User: What chemical problem does this site pose? The target is a Cip1-like core domain-containing protein from Bacteroidota, possibly a single domain of it, and the binder is a 65-residue minibinder.

Target: MRLGFKIQDLKFKILFCLIVQLFISSCKSDGDLVFHDSFEFYDIGTAPLGPWSTAGNGLVKVDTTKSHSGKQSVYFESGEGFANRAFLRLEGTPLFPFMYNRITGSFYIWLEEASPDGIHWTMVQGTGPVRDQDYSSEVRYGGQHNKKLMANYDTQRKKSDCWQHSATGIPEKEWVKIGWQFDGNNQLMKFWLNDELIEDLTVIGKGQGCVSDDLDEKWVFPVFEELMIGWVDYQTGGGTRRFWIDDVMFYQ

Starting binder: MLSREQRFAEWMAANELVEKVDQMEDDEPSLEALEKLFRKVGPEAQRRFRRYLEFQRPDILDRFR

In silico complex, binder last:
């Protein structure tokens, strides 16, 4: 027998840590928790403006109606169209830049009802300048068609709105753990529901198509400087989205 | 008014206190150490920590007034 070896099997991972690599012991194999907001010490009825700011005209407030942990979470109302979006936003130091330009995170969401068919929506978005270029790009997880999930890529310069659809829908009226990774140096992104990888939301370098005739099919991820978590419906006609978010966590 | 960076710093200080109270031994040396840390942080972090204690650990709130 050997002594348990995850630690012995982690010799490859231990080397990582010792060289500032490969010491990914059992407690470090999934990354170290470097951020956790459970929203428990904010005043009820206010936006949780510790590390966060808000984006959009939608409602964002600490609320006690539902929580995944503790006694309170953040309640959101996202209205129709881009202006009426509701996001919590992180930017700048000390959280950015993430090590390896890679954001790995999770949060819990209780979503009353996802946007109706035909509405394109975004839940998680990372943005920043493209290395050695004079424009920004962003990558997103959201959804469209029949409440099904989708990955997106967009730039401010070429209007490269690109996508990858999933056959998986977003759960409603129950707490679900949303996990994601944006790996900016490898043009790779992944998505989990309740710690289960959603394989058709894994994007490596490009997706299924783009709307621009002047297409750049390669997704060129930014050097991340901003992350947003919340909701936007890009079209009108879908009414108001109502949801709660709790336990936002990031790993490095 | 605090800048975003200052708000983040106060948030980190409050969060460190919360993590320590949740993980510490429930004995006098640990409470004394936590109290010393509490006295070193700014008034916004202190306010947030007291709010946390009010709901989660009211039994020790009086030590942090």
């Amino acid at each position: 027998m050997r002594l348990g070896f995850k630690i012995q099997d982690l010799k490859f991972k231990i080397l990582f840590c010792l060289i500032v690599q490969l010491f990914i012991s059992s407690c470090k194999s999934d990354g170290d928790l470097v951020f956790h907001d459970s929203f428990e010490f904010y005043d009820i009825g206010t936006a949780p403006l510790g590390p966060w700011s808000t984006a959009g005209n939608g409602l964002v407030k600490v609320d006690t109606t539902k929580s995944h942990s503790g006694k309170q979470s953040v309640y959101f109302e996202s209205g129709e169209g881009f202006a009426n979006r509701a996001f919590l936003r992180l930017e700048g130091t000390p959280l950015f830049p993430f090590m390896y330009n890679r954001i790995t995170g999770s949060f819990y969401i209780w979503l009353e009802e996802a946007s109706p068919d035909g509405i394109h929506w975004t839940m998680v978005q990372g943005t920043g300048p493209v290395r050695d270029q004079d424009y920004s790009s962003e990558v997103r997880y959201g959804g469209q068609h029949n409440k099904k999930l989708m990955a997106n890529y967009d730039t401010q310069r070429k209007k490269s709105d690109c996508w990858q659809h999933s056959a998986t829908g977003i759960p409603e009226k129950e707490w679900v753990k949303i996990g994601w990774q944006f790996d900016g140096n490898n043009q790779l992104m992944k998505f989990w529901l309740n710690d289960e990888l959603i394989e058709d939301l894994t994007v490596i370098g490009k997706g299924q198509g783009c709307v621009s005739d002047d297409l750049d099919e390669k997704w060129v991820f930014p050097v991340f400087e901003e992350l947003m978590i919340g909701w936007v419906d890009y079209q009108t006609g879908g009414g108001t989205r109502r949801f709660w978010i709790d336990d936002v966590m990031f790993y490095q | 008014m605090l800048s975003r960076e200052q708000r983040f710093a106060e948030w980190m200080a409050a969060n460190e206190l919360v993590e320590k109270v949740d993980q510490m031994e429930d004995d006098e040396p640990s409470l004394e150490a936590l109290e010393k840390l509490f006295r070193k942080v700014g008034p916004e972090a202190q306010r947030r920590f007291r709010r946390y204690l009010e709901f989660q650990r009211p039994d020790i709130l009086d030590r942090f007034r």

Model: The site is mostly loops, where aromatic rings and prolines lie among charged side chains and exposed backbone. A binder has to cover the nonpolar parts while leaving nearby polar groups a partner or access to water. This one approaches with its first and third helices. All structures and outcomes here are model predictions, untested by experiment.

User: Each trial is compared with the reference, the best design so far. What does F55H do in helix 3?

Model: It ranks about the same, so the starting design remains the reference. Histidine rests against the target's Lys71 just as phenylalanine does, suggesting that a smaller, more polar ring suffices. Elsewhere, binder Arg7 loses its hydrogen bond to the backbone of target Leu49.

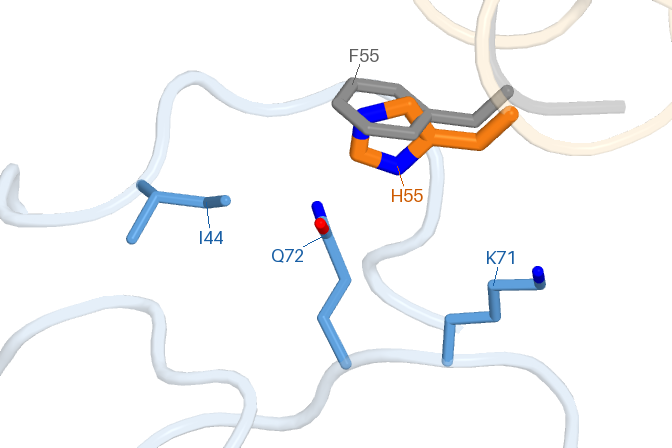
F55H near Ile44, Lys71 and Gln72, with the old side chain gray, the new one orange and target residues blue. Throughout, dashed lines are the polar contacts of just the one model drawn; some don't hold up in repeat predictions, and the text doesn't count them.

User: And E19Q, in helix 1?

Model: Predicted affinity is essentially unchanged. Binder Glu19 has no lasting contact, while the neutral glutamine meets target Met1. Binder Arg51 also loses a hydrogen bond to the backbone of target Tyr42. The change is not kept.

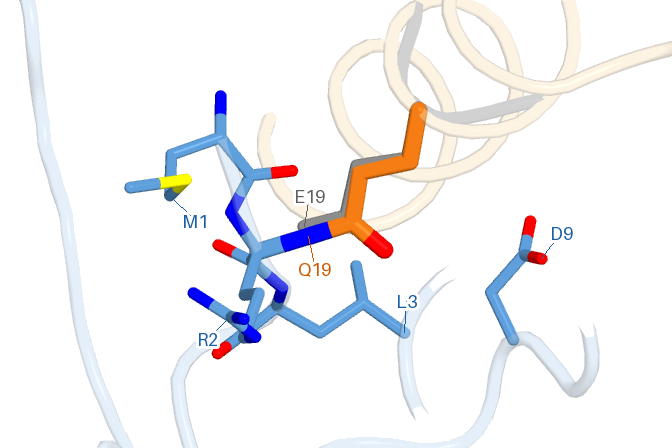
E19Q near target Met1, Arg2, Leu3 and Asp9, with the old binder laid onto the new pose.

User: What about R4Q, near the start of that helix?

Model: It ranks worse and is dropped. Binder Arg4 lies against target Glu91 and hydrogen-bonds to the backbone of Glu91 and Thr93. Glutamine is shorter and uncharged, but the variant has no reliable placement on the target, so the cause is uncertain.

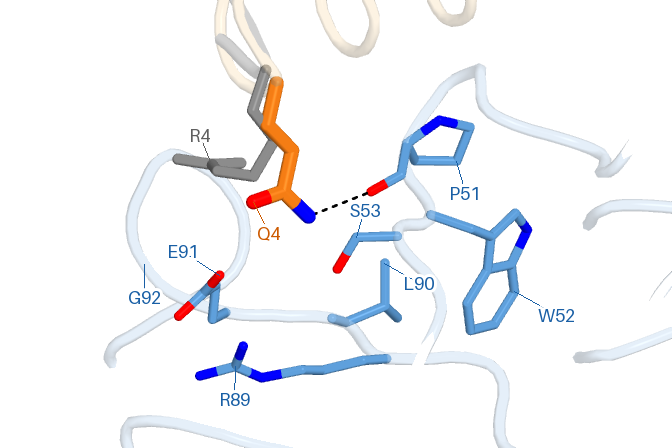
R4Q near target Pro51, Arg89, Glu91 and Gly92.

User: How does F8K/N15R fare, also in helix 1?

Model: It scores far below the reference. Binder Phe8 sits on the target's Pro51, Pro94 and Leu95, while binder Asn15 only grazes His36 and Phe41. The variant cannot be placed with confidence. A charge on that nonpolar patch is a plausible cause, though this trial cannot separate the changes.

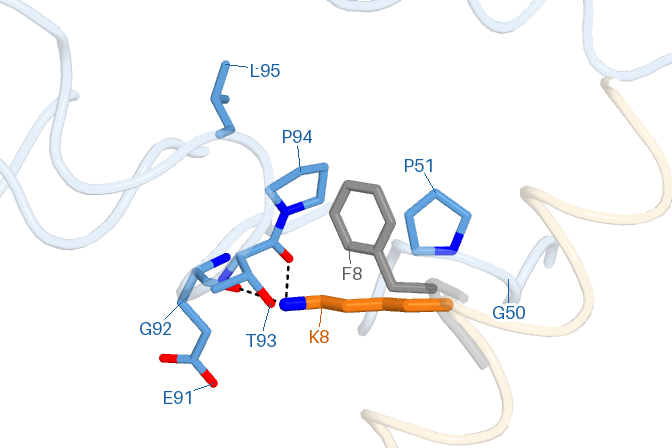
F8K near target Pro51, Thr93, Pro94 and Leu95.

User: What happens with R47A/R48N in helix 3?

Model: The pair is predicted to diminish binding greatly. In the reference, binder Arg47 forms a salt bridge with target Asp43, and binder Arg48 lies across Phe41 and Tyr42. No dependable pose emerges with the shorter, neutral replacements. Losing the charge pair, the coverage of the rings, or both could be responsible.

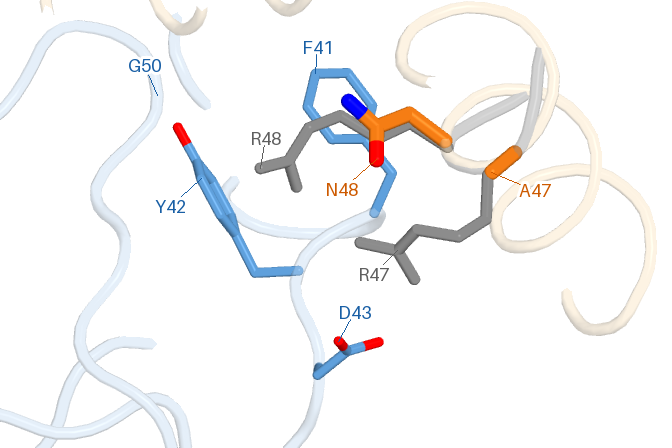
R47A/R48N near target Phe41, Tyr42 and Asp43, with the variant laid onto the earlier design's pose.

User: And M12I, in helix 1?

Model: The ranking holds level, and the reference stays. Binder Met12 touches target Pro94, whereas the shorter, branched isoleucine makes no persistent contact. That touch seems to contribute little.

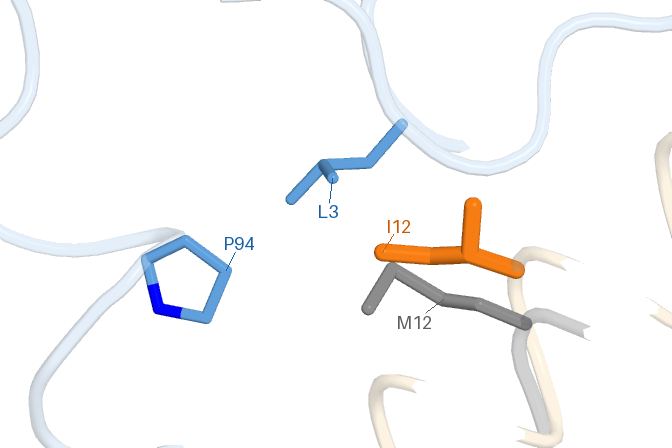
M12I near target Leu3 and Pro94.

User: What comes of W11Y/A14L in the same helix?

Model: It ranks far worse. Binder Trp11 nestles among the target's Phe35, Asp37, Phe41, Gly50 and Pro51, hydrogen-bonding to Asp37 and Tyr42, while binder Ala14 sits against Phe41. The variant's position is unresolved. Tyrosine may not reproduce the indole's shape and bonding, or leucine may crowd Phe41; neither is tested alone.

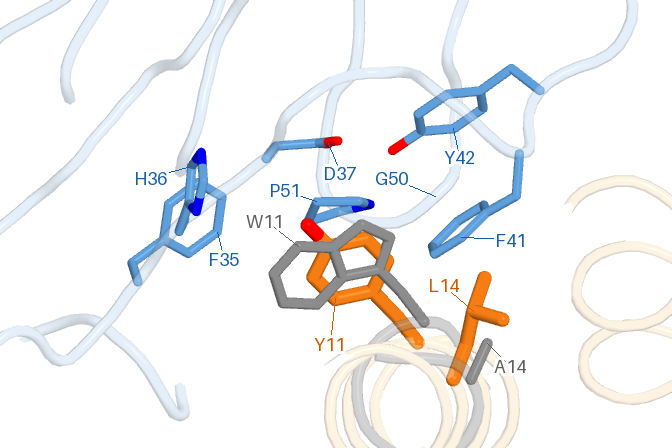
W11Y/A14L near target Phe35, Asp37, Phe41, Tyr42 and Pro51, with the variant laid onto the earlier design's pose.

User: How about R51N/Q56F in helix 3?

Model: Predicted affinity increases, and this becomes the reference. Binder Arg51 lies on target Phe41 and hydrogen-bonds to Gln72 and the Tyr42 backbone. Asn51 instead bonds to Asp43 and the Phe41 backbone. Binder Gln56 merely brushes the target's Glu40, Gly70 and Lys71, whereas Phe56 settles against Glu40 and Gly70. A short amide may suit the nearby loop, and a ring may cover more surface, but the credit belongs to the pair.

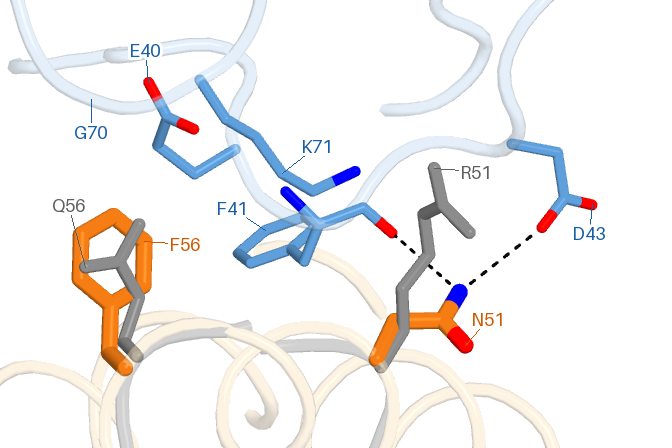
R51N/Q56F near target Glu40, Phe41, Asp43 and Gly70, with the old binder laid onto the new pose.

User: From there, what does R48F do?

Model: It scores above the reference and is carried forward. Binder Phe48 covers the same target residues as arginine, Phe41 and Tyr42. A rigid, nonpolar ring probably suits these aromatics better than a flexible, charged chain. In addition, binder Asn15 now rests on Phe41, while binder Tyr52 loses contact with target Glu40.

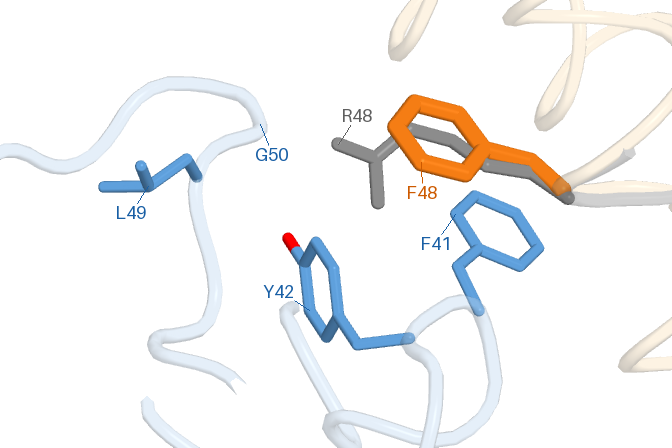
R48F near target Phe41, Tyr42, Leu49 and Gly50, with the old binder laid onto the new pose.

User: And Y52W, a helical turn further along?

Model: This change is predicted to boost binding, and it joins the reference. Both tyrosine and tryptophan lean on target Phe41, so the contacts alone don't explain the gain. The larger indole may cover that ring more fully.

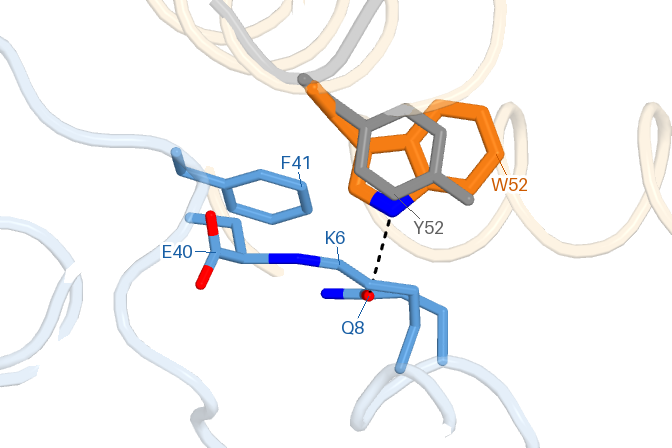
Y52W near target Lys6, Gln8, Glu40 and Phe41.

User: What does F8K do by itself on this reference?

Model: Predicted affinity decreases sharply, so binder Phe8 stays. Its ring contacts the target's Phe35, Pro51, Pro94 and Leu95. Lysine keeps only Pro51 and hydrogen-bonds to the backbone of Glu91 and Thr93. The binder shifts: its Arg4 trades those same backbone bonds for a salt bridge with Glu91, and its Trp11 gains contact with target Tyr42. The new interactions apparently cannot repay the lost nonpolar packing, which could also account for the F8K/N15R result.

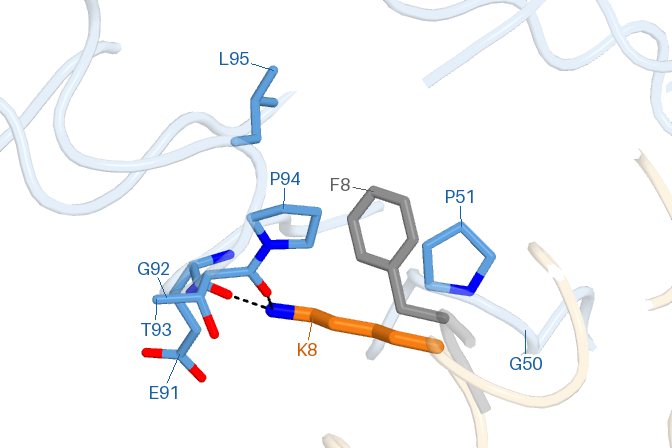
F8K near target Pro51, Glu91, Thr93, Pro94 and Leu95.

User: How does E19Q behave in this background?

Model: It again scores level with the reference and is left out. Glutamine hydrogen-bonds to the backbone of target Arg2, where glutamate has no stable partner. Reaching the target's N-terminus seems to bring little.

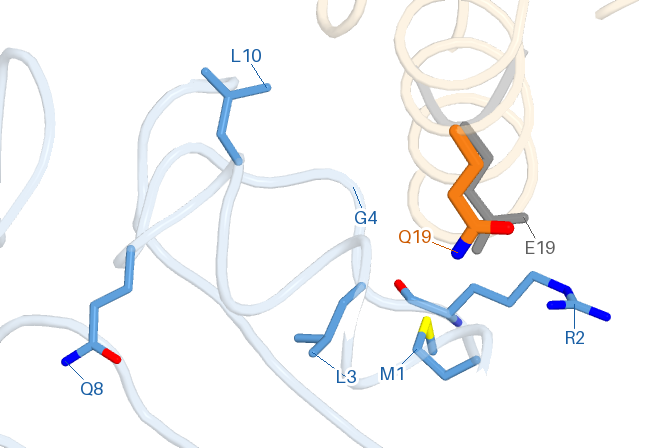
E19Q near target Met1, Arg2, Leu3 and Gly4.

User: What about F8W/R47I, which spans both helices?

Model: It ranks far worse, with no trustworthy pose. Tryptophan may be too bulky for the nonpolar patch that binder Phe8 occupies, and isoleucine cannot replace binder Arg47's salt bridge to target Asp43. Either could explain the drop.

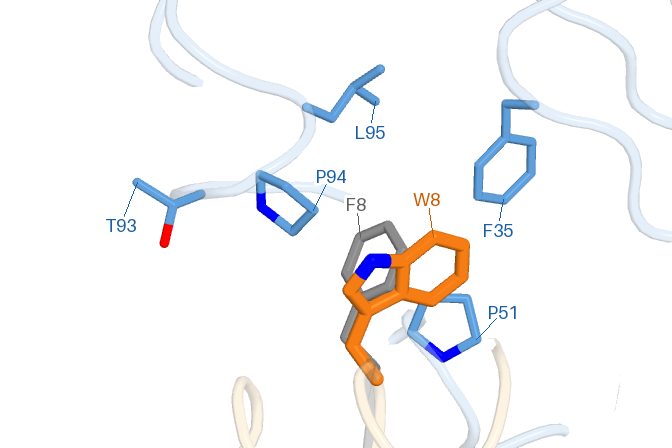
F8W near target Phe35, Pro51, Pro94 and Leu95, with the variant laid onto the earlier design's pose.

User: And M12I on the current reference?

Model: Predicted affinity hardly moves, and methionine stays. Isoleucine once more gives up the contact with target Pro94, supporting the idea that binder position 12 is peripheral.

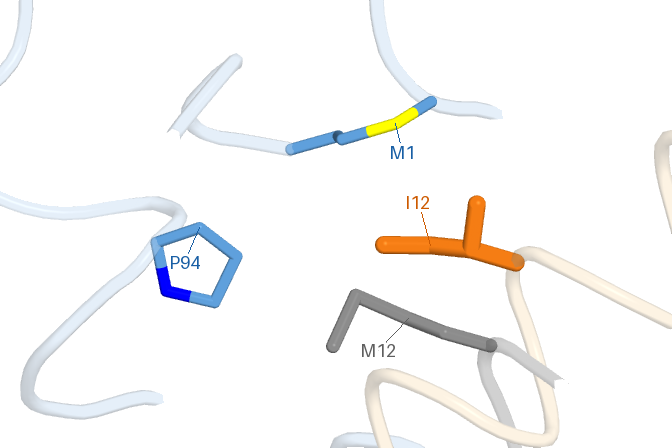
M12I near target Met1 and Pro94.

User: What does R4Q do here?

Model: This time it ranks about the same, though it is not adopted. Glutamine leaves arginine's partners, target Glu91 and Thr93, to rest on Pro51 and hydrogen-bond to the backbone of Pro51 and Arg89. Since the same change hurts the starting design, the altered helix 3 may make the binder less reliant on Arg4.

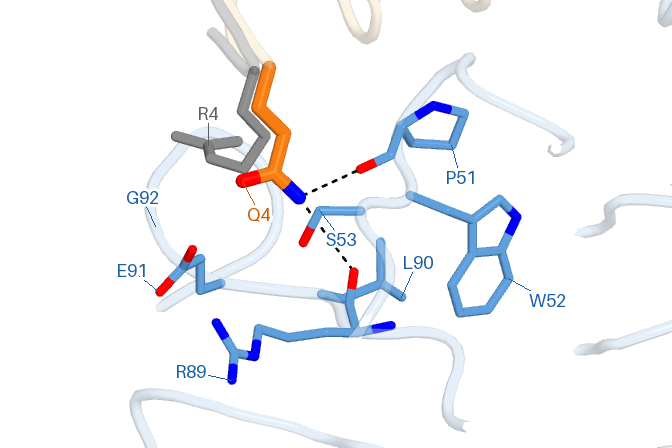
R4Q near target Pro51, Arg89, Glu91 and Gly92.

User: How does M12I/M24L compare?

Model: It scores on a par with the reference, which stands. Binder Ile12 just skims target Pro94, and position 24, in a binder loop, has no regular target contact as methionine or leucine. These conservative swaps seem to leave the main interface alone.

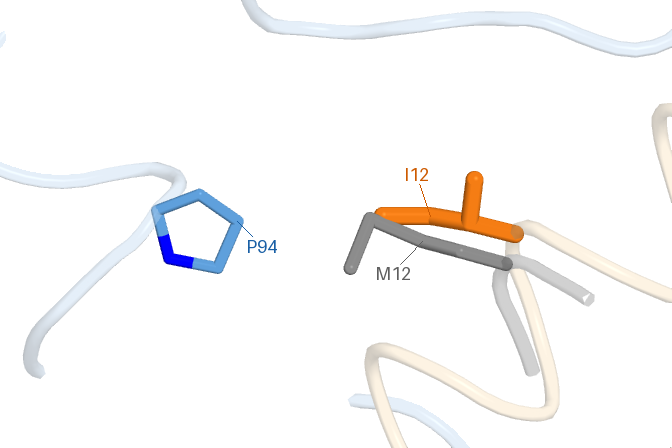
M12I near target Pro94.

User: And F55H in this background?

Model: The ranking is again effectively unchanged, so phenylalanine remains. Binder Phe55 lies on target Gly70 and Lys71. Histidine contacts Glu40, Lys71 and Gln72 and hydrogen-bonds to Gln72. This polar stretch appears to accept either ring.

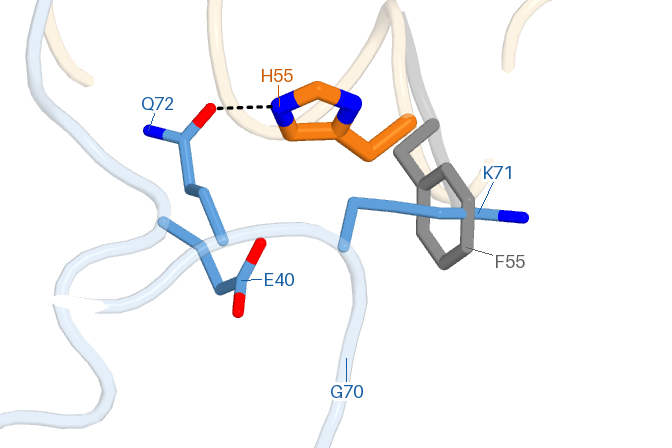
F55H near target Glu40, Gly70, Lys71 and Gln72.

User: Which design is best overall, and what does this target want?

Model: The best carries R48F/R51N/Y52W/Q56F, all in helix 3. It ranks far better than the start, and its interface is predicted with confidence.

Final binder: MLSREQRFAEWMAANELVEKVDQMEDDEPSLEALEKLFRKVGPEAQRFFRNWLEFFRPDILDRFR

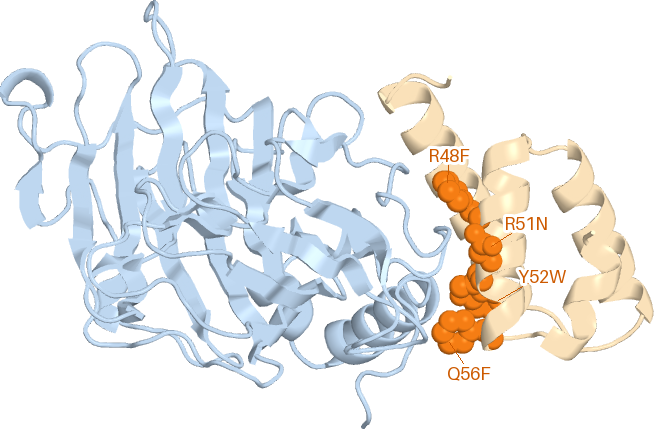
The final complex, with the target pale blue, the binder pale orange and side chains that differ from the start as orange spheres.

The predictions favor nonpolar cover for two neighboring target patches. One, formed by Phe35, Pro51, Pro94 and Leu95, suits phenylalanine at binder position 8. The other, Phe41 and Tyr42, favors phenylalanine at 48, with tryptophan at 52 against Phe41. Binder Trp11 spans both and hydrogen-bonds to target Asp37 and Tyr42, while binder Ala14, Asn15 and Val18 also border Phe41.

Around these patches, the best design pairs Arg47 and Asn51 with target Asp43, sets Phe56 against Glu40, and uses Arg4 and Arg7 to bond to target backbone. Asn51 and Phe56 are supported only as a pair, and the need for Arg4 depends on the rest of the binder. Positions 12, 19, 24 and 55 tolerate the changes tried, without gain.

The clearest thing to avoid is lysine at binder position 8, even though it forms new hydrogen bonds. The predictions also disfavor W11Y/A14L, R47A/R48N and F8W/R47I, so keeping Trp11, a small residue at 14 and Arg47 is the cautious choice, although none is tested in isolation.